Designing a nanobody against an arginine-rich helical surface

A surface rich in arginine poses a problem of balance. Its charged groups can pair with carboxylates, but only at the cost of shedding water, while the flat tips and hydrocarbon stems of the same side chains offer room for nonpolar contact. The surface here belongs to an HTH araC/xylS-type domain-containing protein from Enterobacteriaceae, and the binder is a 125-residue nanobody. All structures, and every gain or loss in binding, are computational predictions that no measurement has confirmed.

Target sequence, possibly a single domain: MHVITATALVKELIAGLFCDDYSKPSQRKMALLLLEILSEAPPLAAELPMPHDERLACAARELLVNHRWEASLSDLAYIATMSERTFSRLFIKDTGFSFRTWKQRARICASLDLLANGISIKQVAYQLGFSCPAAFTAAFRAILDSTPRDFLP

Starting nanobody: QVQLQESGGGTVQPGGSLKLSCSAAPETKYPIEMTGWFRQAPGQEREFVAGIDLFDGKTYYADSVKGRFTISRDNAMNAVYLQMNSVKAEDTAVYYCAADPSYLDIRDEKDYDYWGQGTQVTVSS

Predicted starting complex, target first:
């Protein structure tokens, strides 16, 4: 999973691709420009590799899709029908991250959409299961080398 | 693979101090998330001494060493230390460093995949 900063131009190009107001040739040019912009964008380096094992992937998707930020290692190991030890070892092998580090990166990736929609830093922190806004800001800076305020409209 | 190297063992008088160090070889496949010290006296089972959670820096101690031993880390040297103060005869043991790239139960030796060879600490009375 890759994270790219959405600029106003990127948002308008995406909207234009799905708008019937533009001709097909115009939409093709929008798509080509969008691809060039995305290839030129500096990487927002919050990559989130998904595990290869189907049971691990099922548990990881459950966390991401259903926003199970409160879920512990034991909870996800149960969903994956594995012991905590087996889950932990295989998760590192498949993703390159411990589950704890992977989940932190996942929460920070999820925060970008919330911030872009104007949700306050305090509310973003609590929705993602951080104990306080300061804990969220510290994790955000550690992973993205920037501040959550930089991503507010 | 992670290979751990202990140093700093030796003979010390009761009430004295000794500092053990544990360093990983320079090449690790996955970042280490916990490091622990365990010890084994002759005729006894290996027991937890101290551990450090490298994700958040929290430290953990067996009741028998709390207040006397301090575990710490040095990120620049990629090393973890055990400062042993006010040592007692019962601290005589072989001390082992252990590490793992995942955080499970920092006190449970079964949750550590990487171990050092051990270094002897002898408290002469």

Residues are numbered sequentially along each chain, without an antibody numbering scheme. The target presents Arg85, Ser88, Arg89, Ile92, Arg100, Thr101 and Gln104 on helices, with Gly96 and Ser98 in a loop. Edits are always to the nanobody, and each mutant is compared with the parent, the best design up to that point.

1. Changing leucine 104 to glutamine and aspartate 113 to lysine, both in CDR3, is predicted to diminish binding. In the parent, Leu104 rests against target Arg85 and Asp113 forms a salt bridge with target Arg89. The mutant cannot be placed reliably. Charge reversal beside arginine is a plausible cause, though neither edit is isolated.

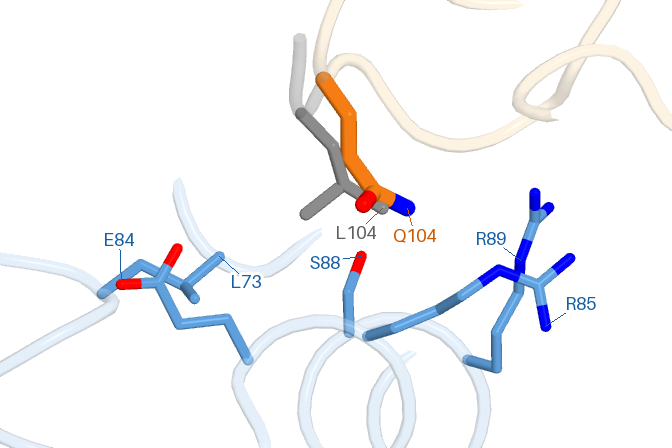
Leucine 104 (gray, old) to glutamine (orange, new), with target residues including Arg85 and Arg89 in blue. Here and below, any dashes link polar atoms that lie close in one sampled model; the description keeps to bonds found in a majority of the models.

2. Serine 102 to lysine with aspartate 111 to isoleucine, also in CDR3, is predicted to diminish binding greatly. The parent's Ser102 hydrogen-bonds to target Ser88 and Arg89, while Asp111 pairs with target Arg85. No dependable arrangement emerges for the mutant, perhaps because it adds positive charge and removes negative charge near arginines.

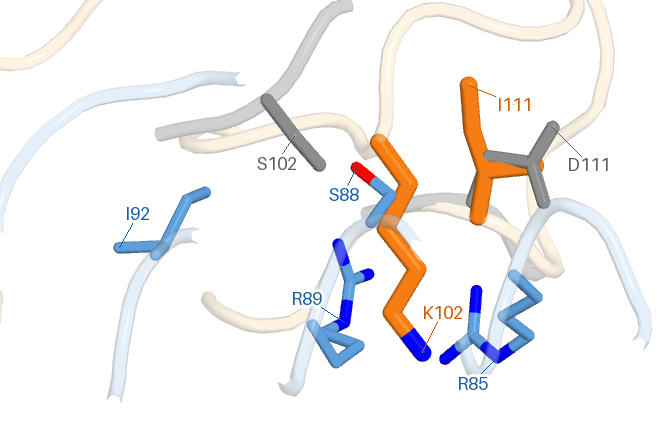
Serine 102 to lysine and aspartate 111 to isoleucine, overlaid on the parent's pose near target Arg85, Ser88 and Arg89.

3. Leucine 104 to valine with aspartate 108 to asparagine, in CDR3, is predicted to boost binding. The shorter valine lies against target Glu84 instead of Arg85, while position 108 has no lasting contact before or after. Better fit or reduced charge could be responsible. Both edits pass into the new parent.

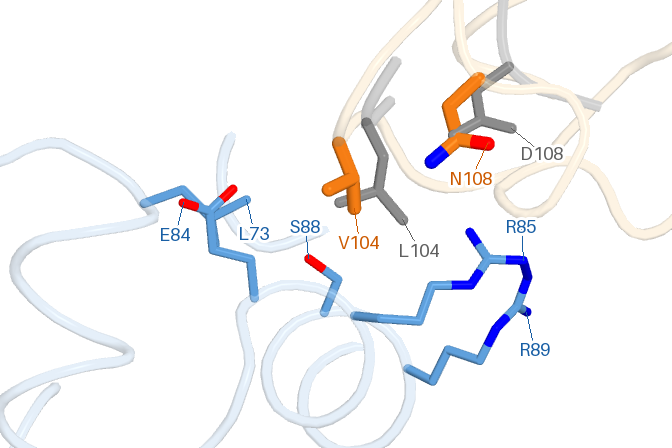
Leucine 104 to valine and aspartate 108 to asparagine, with target Glu84 and Arg85.

4. Glutamate 33 to glutamine, in CDR1, sharply diminishes predicted binding. The glutamate hydrogen-bonds to target Ser98 and Thr101 and forms a salt bridge with target Arg100. Glutamine is nearly the same size but neutral, and the mutant's position becomes uncertain, suggesting that the charge matters.

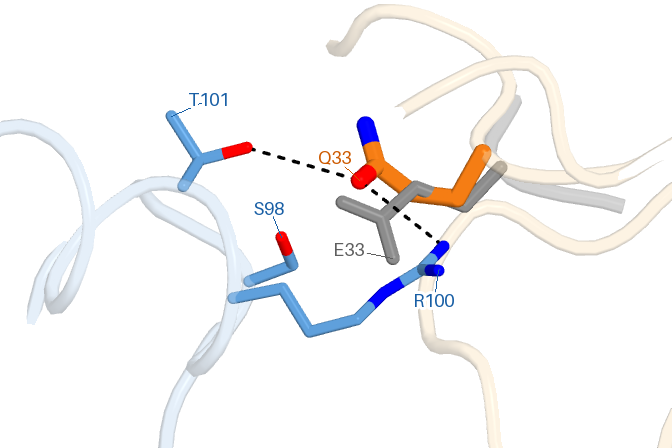
Glutamate 33 to glutamine, beside target Ser98, Arg100 and Thr101.

5. A large drop in binding is predicted for tyrosine 30 to aspartate in CDR1 with aspartate 111 to glutamine. The tyrosine ring covers target Ile92 and Gly96, a nonpolar patch that aspartate leaves. Gln111 trades the salt bridge to target Arg85 for a backbone hydrogen bond. Either loss could contribute.

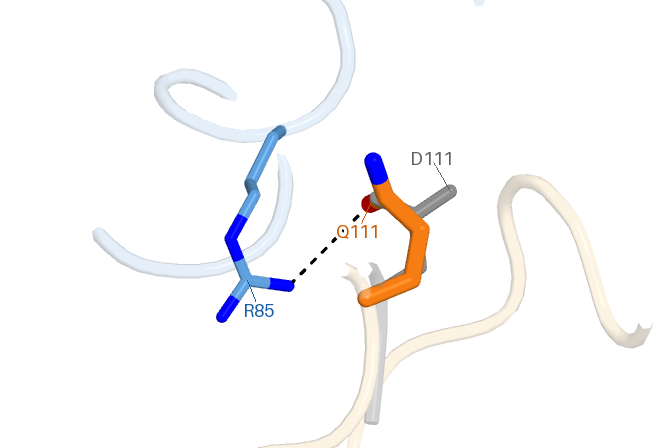
Aspartate 111 to glutamine, with target Arg85.

6. Shortening glutamate 33 to aspartate is predicted to diminish binding markedly. The salt bridge to target Arg100 and hydrogen bond to Ser98 survive, but the bond to target Thr101 and the snug contact with Ser98 do not. Charge alone appears insufficient without glutamate's reach.

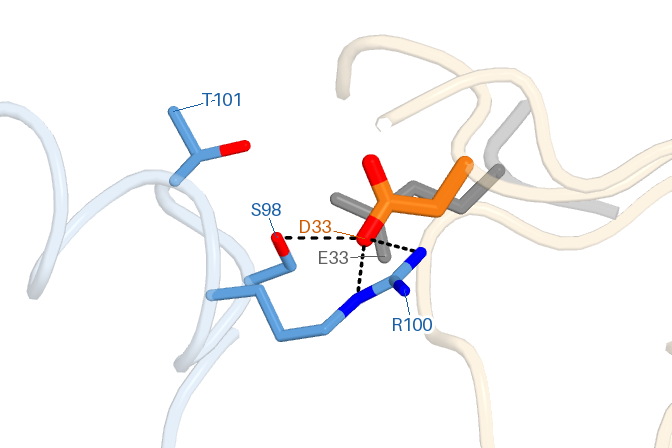
Glutamate 33 to aspartate, among target Ser98, Arg100 and Thr101.

7. Together, tyrosine 30 to lysine and proline 101 to aspartate in CDR3 greatly diminish predicted binding. Both original rings lean on target Ile92. Lys30 holds no persistent contact, and Asp101 only grazes target Ile92 and Ser98. Charged groups probably cover this hydrophobic spot poorly, and losing proline may loosen the loop.

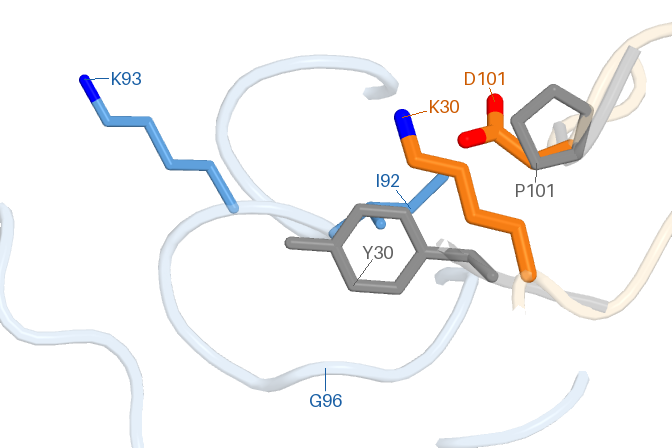
Tyrosine 30 to lysine and proline 101 to aspartate, around target Ile92, Lys93 and Gly96.

8. With valine 104 changed to glutamate, predicted binding falls steeply. Valine sits against target Glu84, so the new carboxylate may meet a like charge, although the modelled complex is too uncertain to show this.

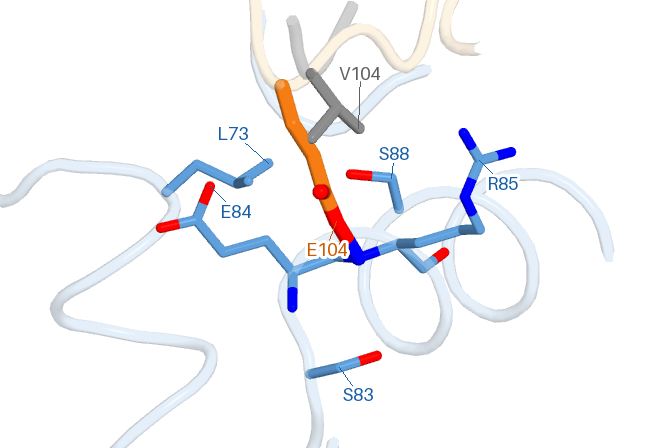
Valine 104 to glutamate, near target Glu84 and Arg85.

9. Aspartate 111 to tyrosine is predicted to diminish binding severely. The salt bridge to target Arg85 gives way to a glancing contact with Glu84, and the nanobody's Asp100 also loses its pairing with target Arg89. The bulky, neutral ring may disturb CDR3 beyond its own position.

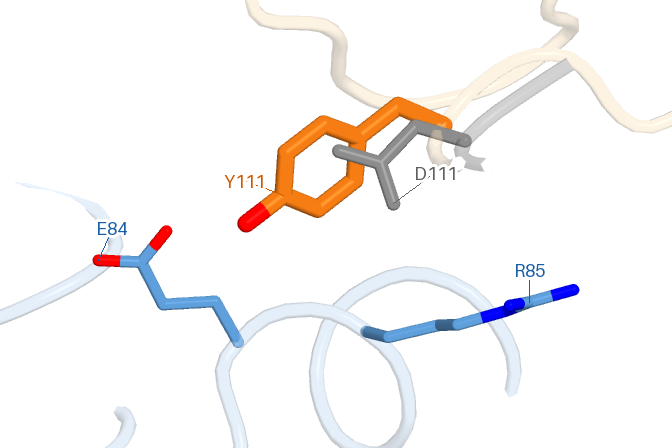
Aspartate 111 to tyrosine, with target Glu84 and Arg85.

10. Replacing phenylalanine 55 with glutamate, in CDR2, greatly diminishes predicted binding. The ring lies against target Arg100 and Gln104. Glutamate keeps contact with Arg100 and adds a salt bridge, but leaves Gln104, and the nanobody's Glu33 sits less closely on target Ser98. Since the nanobody's Glu33 and Asp53 already pair with this arginine, another acid seems worth less than the ring.

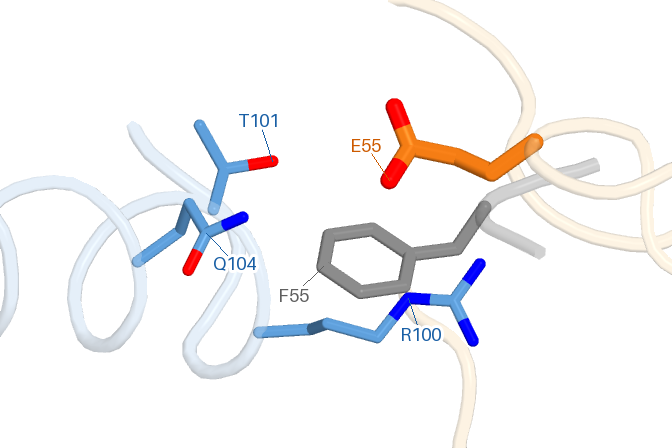
Phenylalanine 55 to glutamate, near target Arg100, Thr101 and Gln104.

11. Aspartate 100 to asparagine, in CDR3, is predicted to boost binding. The salt bridge to target Arg89 disappears with no steady replacement, and the nanobody's Glu33 eases away from target Ser98. These contacts do not explain the gain, though relief of charge crowding in an acidic loop is conceivable. This mutant becomes the parent.

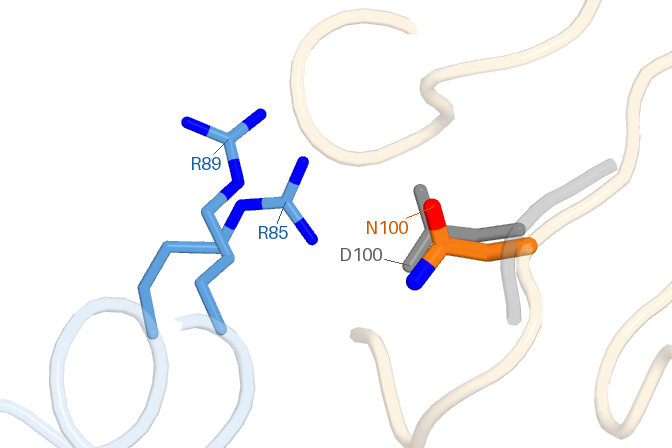
Aspartate 100 to asparagine, with target Arg85 and Arg89.

12. Serine 102 to threonine with aspartate 113 to threonine diminishes predicted binding. In this parent, Ser102 only brushes target Ser88 and Ser98, and Asp113 pairs with target Arg85 and Arg89. Thr102 settles against target Ser88 and Ile92, but Thr113 loses touch with the target. The lost charge pairing may outweigh the added contact.

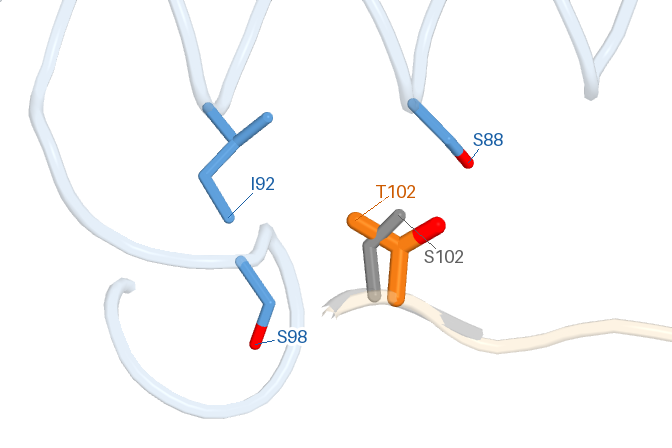
Serine 102 to threonine, among target Ser88, Ile92 and Ser98.

13. Glutamate 33 to lysine is predicted to diminish binding drastically. A positive side chain replaces the carboxylate that engages target Ser98, Arg100 and Thr101. The mutant finds no reliable placement, consistent with repulsion from that arginine.

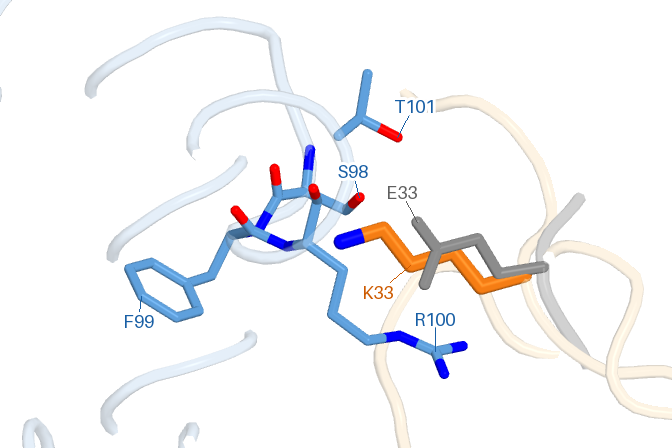
Glutamate 33 to lysine, overlaid on the parent's pose beside target Ser98, Arg100 and Thr101.

14. For glutamate 33 to arginine with aspartate 113 to tryptophan, the prediction is greatly diminished binding. The edits remove acids that pair with target Arg100 and with Arg85 and Arg89, respectively, and the binding geometry is left unresolved. Earlier results suggest that position 33 could suffice, so little can be concluded about tryptophan.

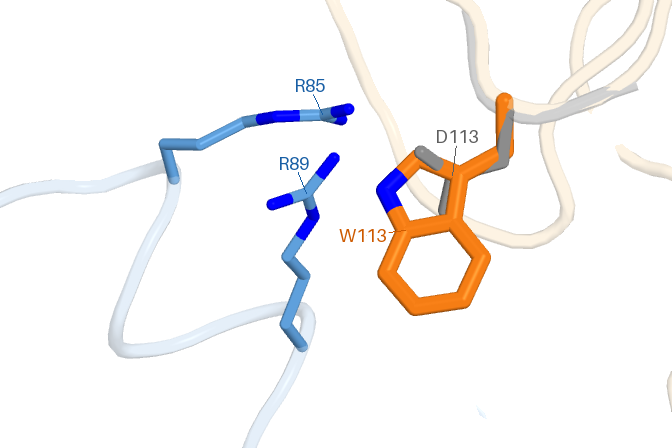
Aspartate 113 to tryptophan, overlaid on the parent's pose near target Arg85 and Arg89.

15. Valine 104 to serine strongly diminishes predicted binding. Neither side chain holds steady contact with the target in this background, yet the nanobody's Glu33 loses its hydrogen bond to target Thr101, and Asp113 its salt bridge to target Arg85. Valine may act indirectly, supporting the shape of CDR3.

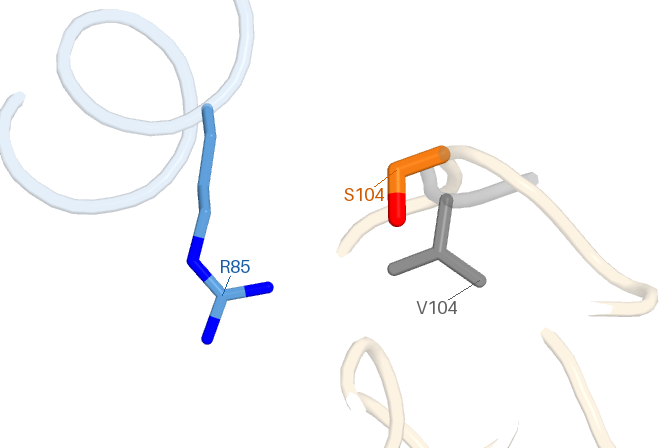
Valine 104 to serine, with target Arg85.

16. Serine 102 to phenylalanine is predicted to boost binding. Where serine merely skims target Ser88 and Ser98, the ring lies against Ser88 and Arg89. An aromatic face suits arginine's stem and flat tip, and probably fills space that serine leaves open. The edit is carried forward.

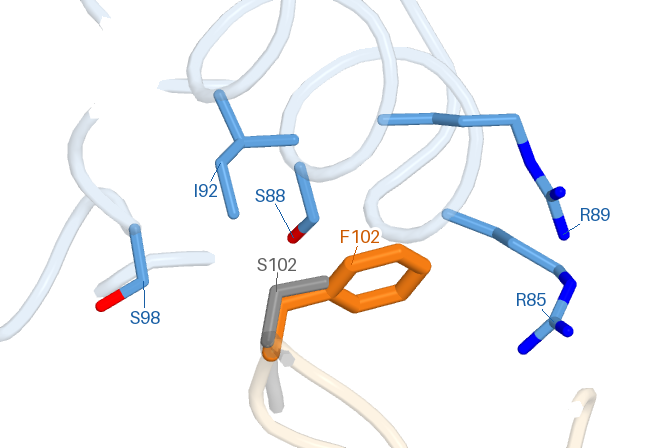
Serine 102 to phenylalanine, near target Ser88, Arg89 and Ile92.

17. Phenylalanine 55 to leucine diminishes predicted binding. Leucine keeps contact with target Arg100 but, like glutamate earlier, misses Gln104. The broader ring appears better able to span both.

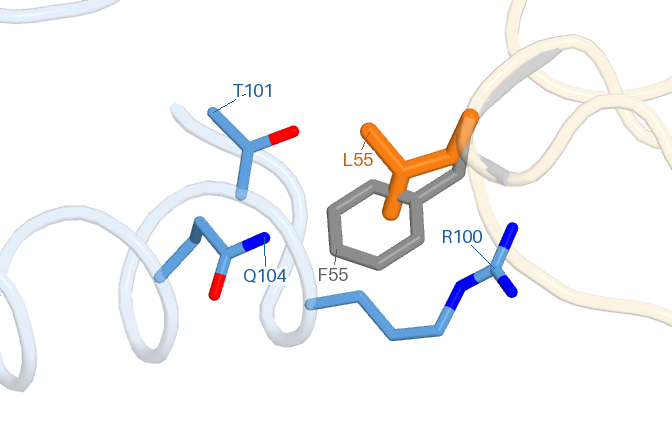
Phenylalanine 55 to leucine, with target Arg100, Thr101 and Gln104.

The best design is mutant 16, which carries aspartate 100 to asparagine, serine 102 to phenylalanine, leucine 104 to valine and aspartate 108 to asparagine. It is predicted to bind far better than the starting nanobody, and its interface is modelled with confidence.

Final nanobody: QVQLQESGGGTVQPGGSLKLSCSAAPETKYPIEMTGWFRQAPGQEREFVAGIDLFDGKTYYADSVKGRFTISRDNAMNAVYLQMNSVKAEDTAVYYCAANPFYVDIRNEKDYDYWGQGTQVTVSS

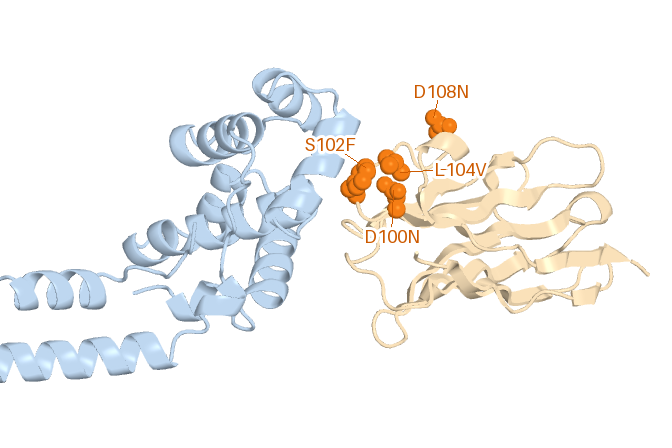
The final complex, with the target pale blue, the nanobody pale orange and side chains that differ from the start as orange spheres.

The predictions favor a binder that meets this target's arginines with well-placed acids and aromatic rings. Around target Arg100, they favor glutamate at position 33, for both charge and length, and phenylalanine at 55, which also reaches target Gln104. The nanobody's Asp53 and Tyr103 contact this arginine too, but are untested. Along the helix bearing target Arg85 and Arg89, they favor phenylalanine at 102 and aspartate at 111, although the latter ends up hydrogen-bonding to Arg85 through backbone. Aspartate at 113, which pairs with these arginines, and Tyr30 and Pro101, which cover target Ile92, also seem worth keeping, though they are changed only alongside other positions.

The predictions disfavor positive charge facing the arginines, charged groups over target Ile92, and polar replacements for the nanobody's Val104. Nor do they reward every acid: neutral asparagine is preferred at binder position 100, and a salt bridge at 55 does not make up for the loss of the ring.